User: This site on a Hymenobacter DUF7668 domain-containing protein mixes acidic and basic side chains with exposed hydrophobic ones. How can an antibody Fv suit all three?

Target: MHGFNKKQVSATIQHIVHLLSSGGLEQVLQGGKPSRCATEDLNAVLAEHGQRFTLPAKAPKTYLTHGEGESAELYADIRLCVDGGPSDLVLRCTLFAEHNAGHYAYRVEDLLAP

Starting Fv: VH: QVQLQESGPGLVKPSETLSLTCTVSGFSLKIYAVHWVRQAPGKGLEWLGVIRDPRYQHYNTPFTSRLTISVDTSKNQFSLKLSSVTAADTAVYYCARLLLDGDPHWGQGTLVTVSS VL: EIVLTQSPDFQSVTPKEKVTITCRASQSVDDDLHWYQQKPDQSPKLLIKHASELESGIPSRFSGSGSGTDFTLTINSLEAEDAATYYCQQQDFTLITFGQGTKLEIK

Co-folded model of the target and the binder:
Amino acid sequence: MHGFNKKQVSATIQHIVHLLSSGGLEQVLQGGKPSRCATEDLNAVLAEHGQRFTLPAKAPKTYLTHGEGESAELYADIRLCVDGGPSDLVLRCTLFAEHNAGHYAYRVEDLLAP
Amino acid sequence: QVQLQESGPGLVKPSETLSLTCTVSGFSLKIYAVHWVRQAPGKGLEWLGVIRDPRYQHYNTPFTSRLTISVDTSKNQFSLKLSSVTAADTAVYYCARLLLDGDPHWGQGTLVTVSS
Amino acid sequence: EIVLTQSPDFQSVTPKEKVTITCRASQSVDDDLHWYQQKPDQSPKLLIKHASELESGIPSRFSGSGSGTDFTLTINSLEAEDAATYYCQQQDFTLITFGQGTKLEIK
């Protein structure tokens, strides 16, 4: 984890999923850096699924990839849970290696069913 | 209802480009990715790649130099192009909507034969 | 890359017998291992998802077990219609791997 602490990465992902489960995608977007994706596209995905996101019983299932180049970025693909179980949806986020209280800054990049 | 249908020429000459189209209906192209899978006669299933839009696409490693997949959302069509084909590229080609939580939908497949 | 290795490659079996097919992953895939059935000239058909969950409409004689790296598909009382090739499949987010296949024939 070049510039990323494993515990703080986990805390960031748990924070994102908690925001999603308590306040939906709007809360996740407000808590992060401005998204490069159109908010209407992301909301359309949510409306089509019509489901309430929930916390997983344990840590969210996540795939992590380090960014290329000089900036310390971590790409996180987070599998979302609905009604207490796994779903087809993955939230793609970028985490930024900058100082924050308890978690990293993040940006929502995409929401899709791969 | 979800539908996927492959189409394209059944015969392609060696060294040329294999070109296929997958026409889809019944699901959102803003949400769902489409996968390409092939199967040589008498052989197993081989995953080729996936696309939802230009920002979300991935290829199986052996194909990265020859394979291009793309989407035309105005036509509800996904495309596959495989360059420099040989007899080893003879296969049934499928497009499929595959999901993390199950309920996959496959096209019926189209046979492409690479022959002189 | 995750490699899935099935065993056996081929098996000739008697109707009504129990059949066991194994799949080994080169690294842990948790329970993201699925089983497909494919009959000649047909698209693959999902049988078992997430290692052990029977897909809707699949006969209960099919079952799956395992997690991590070692997985098993079981057919408890083989029927003639079960003659087919069986594939395990890993689907972790965007990357997909298939096993090489196990062909079952009826004696």
């Amino acid at each position: 984890m070049h510039g990323f602490n494993k515990k703080q990465v986990s805390a960031t992902i748990q924070h994102i999923v908690h925001l999603l489960s308590s306040g939906g995608l709007e809360q996740v977007l407000q808590g992060g850096k401005p998204s490069r994706c159109a908010t209407e596209d992301l909301n359309a995905v949510l409306a089509e699924h019509g489901q309430r996101f929930t916390l997983p019983a344990k840590a969210p299932k996540t795939y992590l990839t380090h960014g290329e180049g000089e900036s310390a970025e971590l790409y996180a693909d987070i599998r979302l849970c609905v009604d207490g179980g796994p779903s087809d949806l993955v939230l793609r986020c970028t985490l930024f290696a900058e100082h924050n209280a308890g978690h990293y800054a993040y940006r929502v990049e995409d929401l899709l069913a791969p | 209802q979800v539908q996927l249908q492959e189409s394209g020429p059944g015969l392609v000459k060696p060294s040329e480009t294999l070109s296929l189209t997958c026409t889809v209906s019944g699901f959102s192209l803003k949400i769902y990715a489409v996968h390409w899978v092939r199967q040589a006669p008498g052989k197993g299933l081989e995953w080729l790649g996936v696309i939802r839009d230009p920002r979300y696409q991935h290829y199986n490693t052996p194909f990265t130099s020859r394979l291009t997949i793309s989407v035309d959302t105005s036509k509800n069509q996904f495309s596959l192009k495989l360059s420099s084909v040989t007899a080893a590229d003879t296969a049934v080609y499928y497009c499929a909507r595959l999901l993390l939580d199950g309920d996959p939908h496959w096209g019926q497949g189209t046979l492409v034969t690479v022959s002189s | 890359e995750i490699v899935l290795t099935q065993s056996p490659d081929f098996q000739s079996v008697t109707p009504k017998e129990k059949v066991t097919i194994t799949c080994r992953a080169s690294q842990s895939v948790d329970d993201d291992l699925h089983w497909y059935q494919q009959k000649p000239d047909q698209s693959p058909k999902l049988l078992i998802k997430h290692a052990s969950e029977l897909e809707s409409g699949i006969p209960s004689r099919f079952s799956g077990s395992g997690s991590g790296t070692d997985f098993t598909l079981t057919i408890n009382s083989l029927e003639a219609e079960d003659a087919a090739t069986y594939y395990c499949q890993q689907q972790d987010f965007t990357l997909i791997t298939f096993g090489q296949g196990t062909k079952l024939e009826i004696k």

Advisor: The structures and binding effects here are computed, not measured, and may be mistaken. Antibody residues carry VH or VL and are numbered sequentially along each chain; all others are the target's. Each step is compared with the parent, the best design so far.

User: VH His35 grazes Pro114. If I introduce VH His35Leu, does binding go down?

Advisor: Yes, predicted binding drops sharply, and no reliable pose emerges. So marginal a contact doesn't explain the loss.

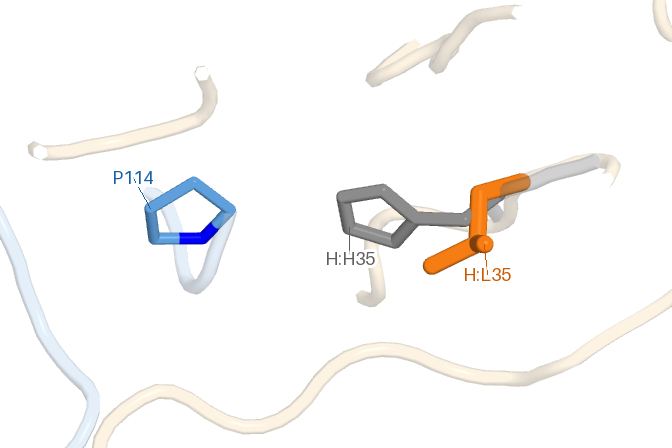
VH His35Leu overlaid on the parent's pose near Pro114, with the old side chain gray, the new orange and target residues blue. Here and below, any dashes link polar atoms that lie close in one sampled model; some don't hold up in repeat predictions, and the text doesn't count them.

User: VH Leu99 rests against Asp88. Is VH Leu99Ile a better binder than the parent?

Advisor: No, it's predicted to be far poorer, with no dependable pose. Branching nearer the backbone may distort CDR-H3.

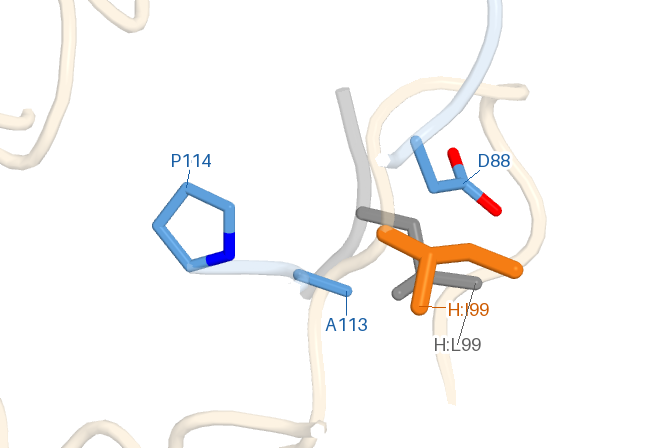
VH Leu99Ile overlaid near Asp88, Ala113 and Pro114.

User: VL Phe93 touches Lys61, Thr62, Tyr63, Asp77, Arg79 and Val90. Up, down or flat: how does VL Phe93Arg affect binding?

Advisor: Up, in the prediction, so this becomes the parent. Arginine lies against Tyr63 and Asp77, whose carboxylate probably prefers a polar neighbour.

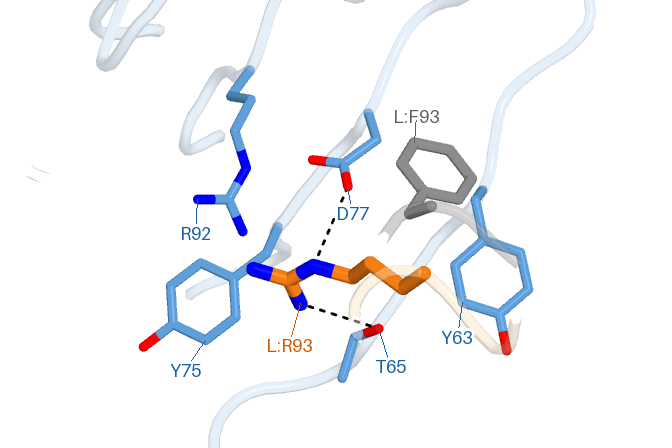
VL Phe93Arg with Tyr63, Thr65, Tyr75, Asp77 and Arg92.

User: VL Gln91 just reaches Pro114. How's binding affected by VL Gln91Arg?

Advisor: Positively, as modelled, and the mutation is kept. Arginine hydrogen-bonds to Pro114's backbone, plausibly helped by its longer reach. Elsewhere, VH His58 gains a hydrogen bond to Arg92.

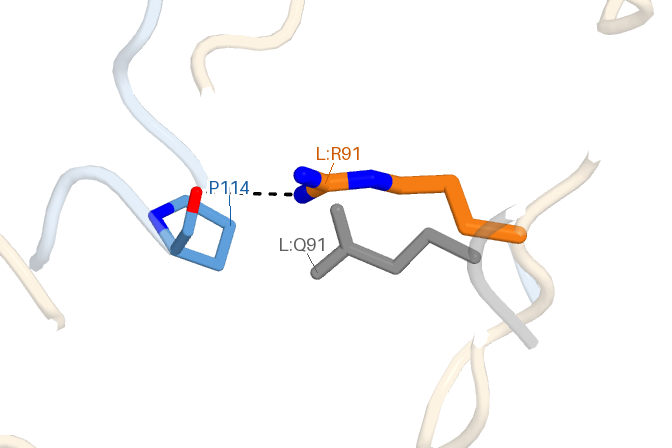
VL Gln91Arg beside Pro114.

User: VH Tyr56 contacts Arg92, Leu112 and Pro114; VL Asp32 bonds with Lys61 and Tyr63; VL Arg93 now salt-bridges Asp77. How does VH Tyr56Phe + VL Asp32Phe + VL Arg93Gln affect the bound state?

Advisor: It's predicted to be destabilised. VH Phe56 keeps the ring's contacts, VL Phe32 leans on Lys61, and VL Gln93 hydrogen-bonds to Asp77's backbone. The lost salt bridges may matter, though no mutation is isolated here.

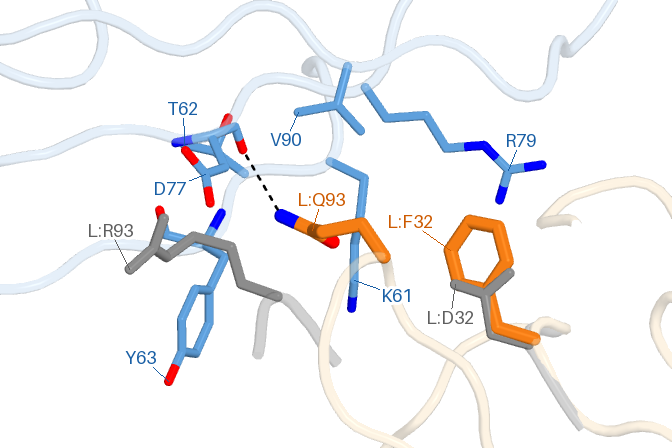
VL Arg93Gln + VL Asp32Phe with Lys61, Tyr63, Asp77 and Arg79.

User: VH Ser28 skims Glu48, VH Arg52 salt-bridges Asp110, and VL Arg91 bonds to Pro114. Does binding go down with VH Ser28Arg + VH Arg52Glu + VL Arg91Ser?

Advisor: Yes, computed binding falls steeply, leaving no trustworthy pose. Glutamate might repel Asp110 and serine fall short of Pro114, but their effects can't be separated.

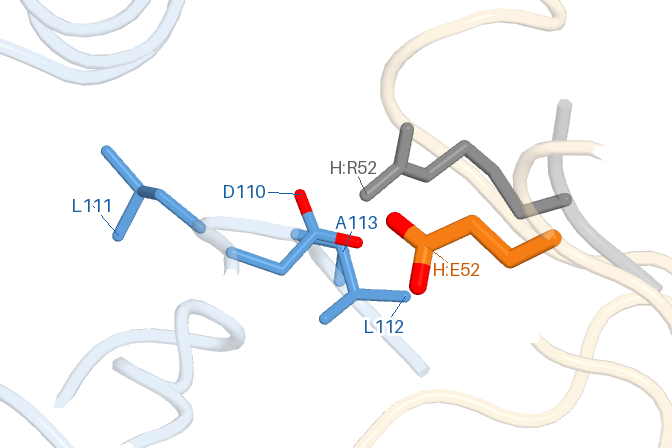
VH Arg52Glu overlaid near Asp110, Leu111, Leu112 and Ala113.

User: VH Asp101 salt-bridges Arg79, touches Pro86 and bonds through its backbone to Asp88. Is VH Asp101Asn a better binder?

Advisor: No, they're predicted to be on par, so the parent stays. New hydrogen bonds to Asp88 and Ser87's backbone may offset the lost salt bridge.

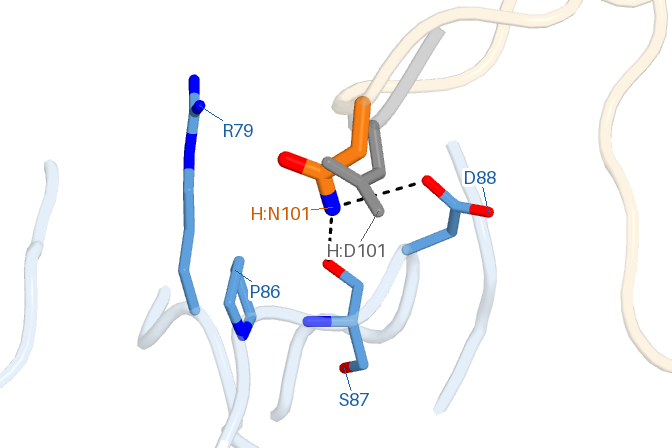
VH Asp101Asn with Arg79, Pro86, Ser87 and Asp88.

User: VH Ala33 touches Pro114 and shares a backbone hydrogen bond with Ala113. Up, down or flat for VH Ala33Phe?

Advisor: Down, by a large predicted margin. Phenylalanine keeps that bond and reaches Leu112, but VH Ile31 loses Glu48 and VH Tyr32 loses its packing against His49. The bulk probably displaces CDR-H1.

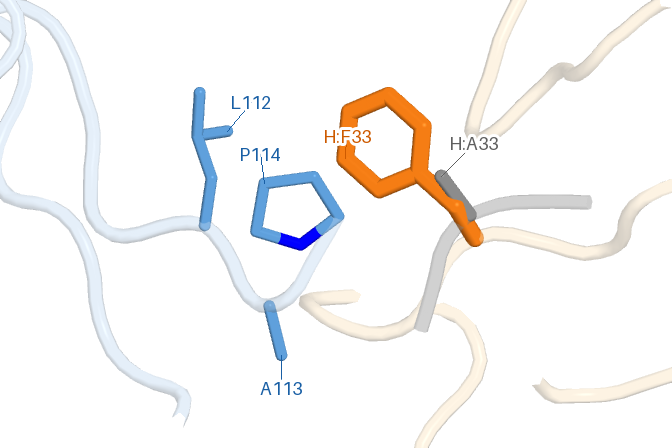
VH Ala33Phe with Leu112, Ala113 and Pro114.

User: VH Ile31 sits against Val45, Glu48 and His49, VH Tyr56 against Leu112, and VL Arg93 against Asp77. How's binding affected by VH Ile31Glu + VH Tyr56Asp + VL Arg93Trp?

Advisor: Very negatively, in the prediction, with no credible pose. Putting carboxylates where side chains packed may be costly, though the tryptophan could contribute too.

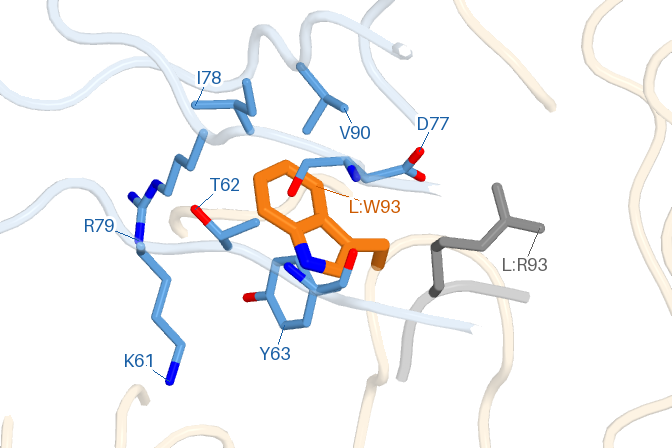
VL Arg93Trp overlaid near Lys61, Tyr63, Asp77, Arg79 and Val90.

User: VH Tyr56 adjoins Arg92, while VL Asp32 pairs with Lys61 and VL Arg93 with Asp77. What does VH Tyr56Arg + VL Asp32Leu + VL Arg93Tyr do to the bound state?

Advisor: The modelled complex is greatly destabilised. VH Arg56 and VL Tyr93 both bond to Asp77, but the arginine sits near the positive Arg92, and VL Leu32 gives up Lys61. Those costs may outweigh the new bonds.

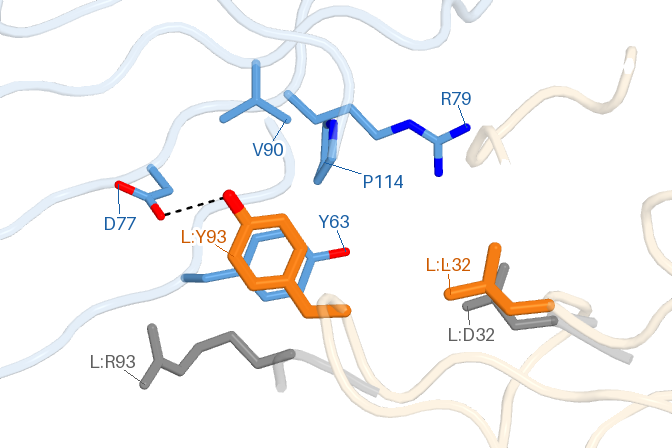
VL Arg93Tyr + VL Asp32Leu with Tyr63, Asp77, Arg79, Val90 and Pro114.

User: VH Ile31 meets the Val45 helix, VH His58 bonds to Arg92, and VH Leu100 contacts Arg79, Asp88 and Pro114. Does VH Ile31Asn + VH His58Gln + VH Leu100Glu lower binding?

Advisor: Yes, predicted binding plunges, and the pose is uncertain. Lost hydrophobic packing and an acid beside Asp88 are both possible causes.

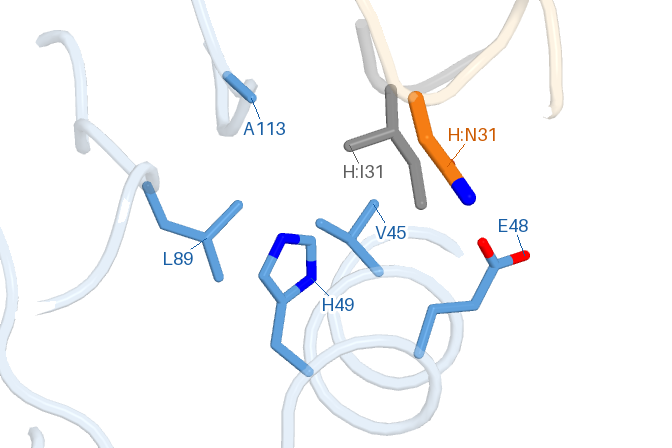
VH Ile31Asn overlaid near Val45, Glu48, His49, Leu89 and Ala113.

User: VH Arg52 pairs with Asp110 and lies along Leu112. Does VH Arg52Asn bind better than the parent?

Advisor: No, it's expected to bind far more poorly. Asparagine still touches Leu112 but forms no salt bridge, suggesting that the Asp110 pairing matters.

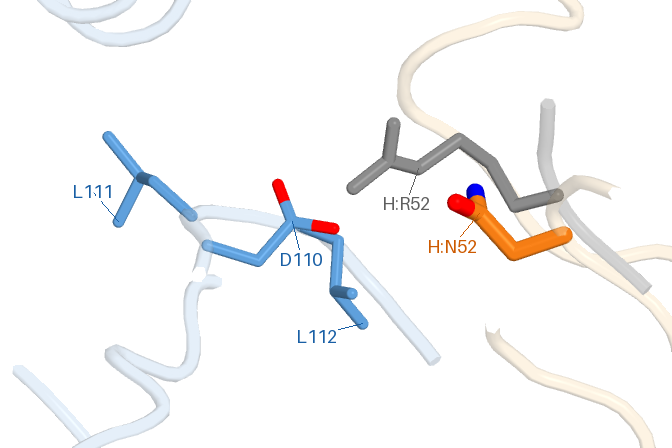
VH Arg52Asn with Asp110, Leu111 and Leu112.

User: VL Asp32 salt-bridges Lys61 and hydrogen-bonds to Tyr63. Up, down or flat for VL Asp32Asn?

Advisor: Down, as computed. Asparagine loses both partners and only brushes Leu64 and Thr65. With size nearly unchanged, the missing charge is the likely cause.

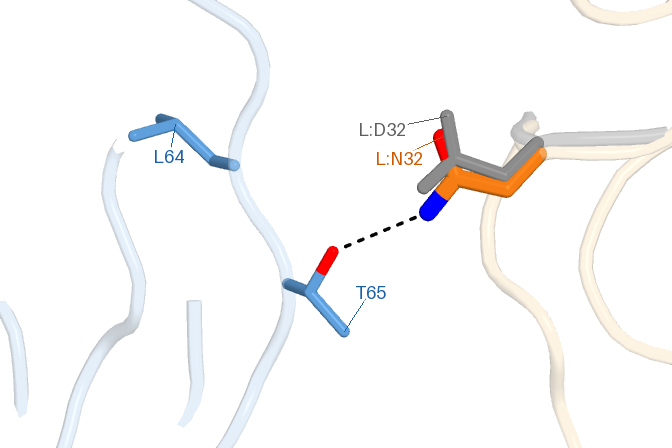
VL Asp32Asn with Leu64 and Thr65.

User: VH Leu99 contacts Asp88. How's binding affected by VH Leu99Tyr?

Advisor: Negatively, in the model. Tyrosine hydrogen-bonds to His49 and Ser87 and reaches Leu89, Ala113 and Pro114, but VH Tyr32 loses His49. The added contacts seem to come at a neighbour's expense.

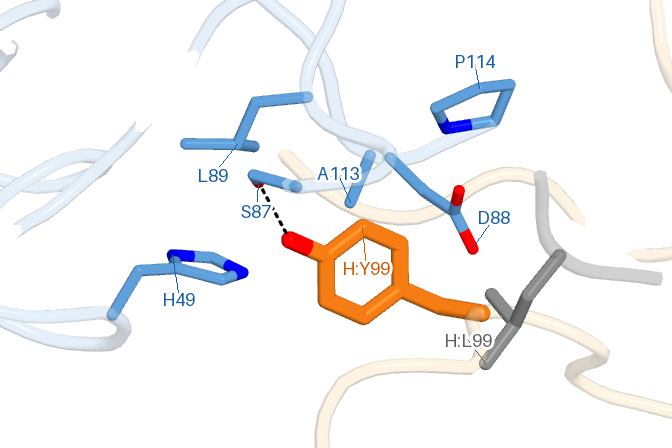
VH Leu99Tyr with His49, Ser87, Asp88, Leu89, Ala113 and Pro114.

User: VH Ile31 spans Val45, Glu48 and His49, its backbone bonded to Ala113. How would you characterise the bound state with VH Ile31Phe?

Advisor: Strongly destabilised, by prediction. Phenylalanine retains Val45 and the backbone bond but loses Glu48 and His49. A flat ring probably fits this helix less well.

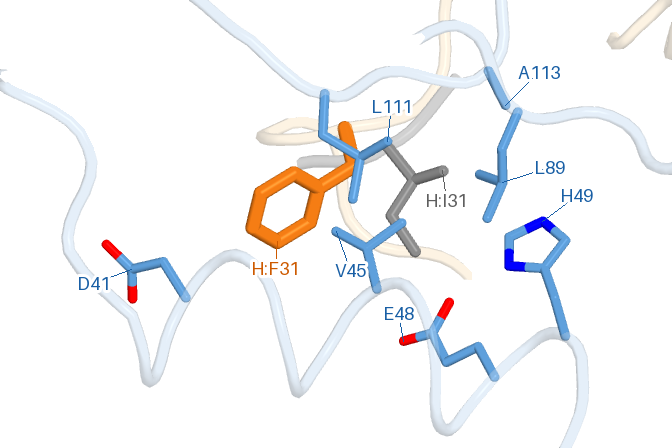
VH Ile31Phe with Val45, Glu48, His49 and Ala113.

User: VH Tyr56 covers Arg92, Leu112 and Pro114; VH Leu99 touches Asp88; VL Arg93 contacts Tyr63, Thr65, Tyr75 and Asp77. Does binding go down with VH Tyr56Phe + VH Leu99Gly + VL Arg93Ser?

Advisor: No, predicted binding goes up, making this the parent. VH Phe56 preserves the packing, VH Gly99 hardly meets Asp88, and VL Ser93 touches Tyr63 and hydrogen-bonds to Asp77. Smaller residues may ease the fit, but none can be credited alone.

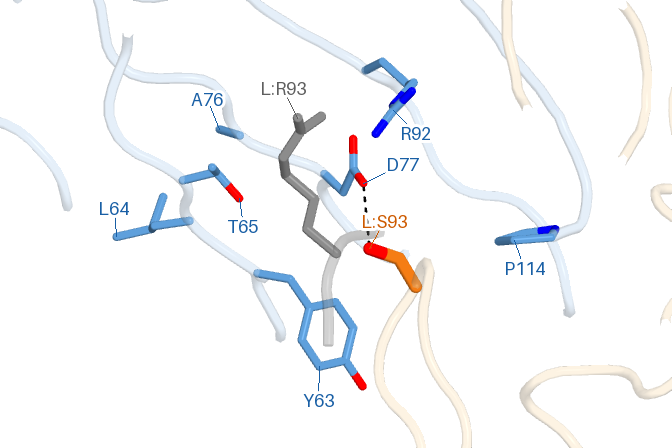
VL Arg93Ser with Tyr63, Thr65, Asp77 and Arg92.

User: Given those contacts of VL Ser93 with Tyr63 and Asp77, is VL Ser93Leu a better binder?

Advisor: No, it's predicted to be poorer. Leucine adds contacts with Val90 and Pro114 but loses the hydrogen bond to Asp77, which apparently matters more.

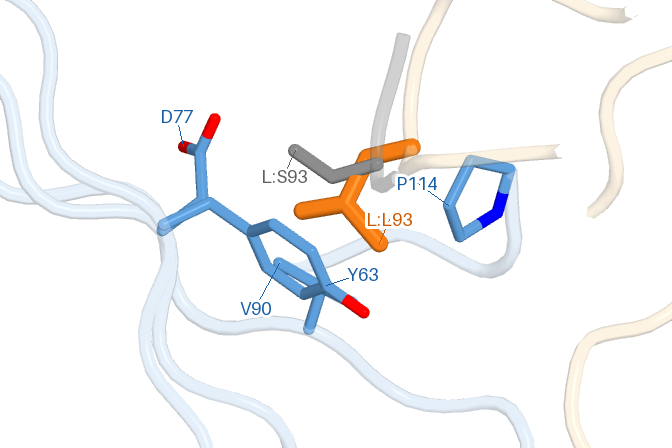
VL Ser93Leu with Tyr63, Asp77, Val90 and Pro114.

User: Which design comes out best overall?

Advisor: The one carrying VH Tyr56Phe + VH Leu99Gly + VL Gln91Arg + VL Phe93Ser, predicted to bind far better than the start.

Its sequence: VH: QVQLQESGPGLVKPSETLSLTCTVSGFSLKIYAVHWVRQAPGKGLEWLGVIRDPRFQHYNTPFTSRLTISVDTSKNQFSLKLSSVTAADTAVYYCARLGLDGDPHWGQGTLVTVSS VL: EIVLTQSPDFQSVTPKEKVTITCRASQSVDDDLHWYQQKPDQSPKLLIKHASELESGIPSRFSGSGSGTDFTLTINSLEAEDAATYYCQQRDSTLITFGQGTKLEIK

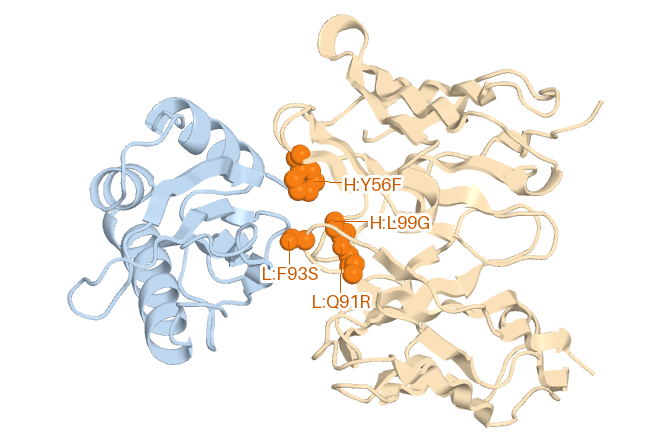
The final complex, target pale blue and binder pale orange, with side chains that differ from the start as orange spheres.

User: What does this target want from a binder?

Advisor: The predictions favor a close fit around Asp110 through Pro114. VH Arg52 supplies a positive charge for Asp110, VH Phe56 lays a ring on Leu112 and Pro114, and VL Arg91 reaches Pro114's backbone. The branched VH Ile31 and small VH Ala33 bond to Ala113 through their backbones, while VH Tyr32 engages His49.

Around that core, they favor an acid at VL 32 for Lys61 and a polar hydrogen-bond donor at VL 93 for Asp77. VH Leu100 and VH Asp101 meet Arg79 and Asp88, with asparagine serving about equally at VH 101. Glycine is accommodated at VH 99, at least alongside its companion mutations.

They disfavor phenylalanine at VH 31 or 33, isoleucine or tyrosine at VH 99, leucine at VH 35, purely hydrophobic residues at VL 93, and removing the charge at VH 52 or VL 32. Extra contacts appear to help little when they displace existing ones.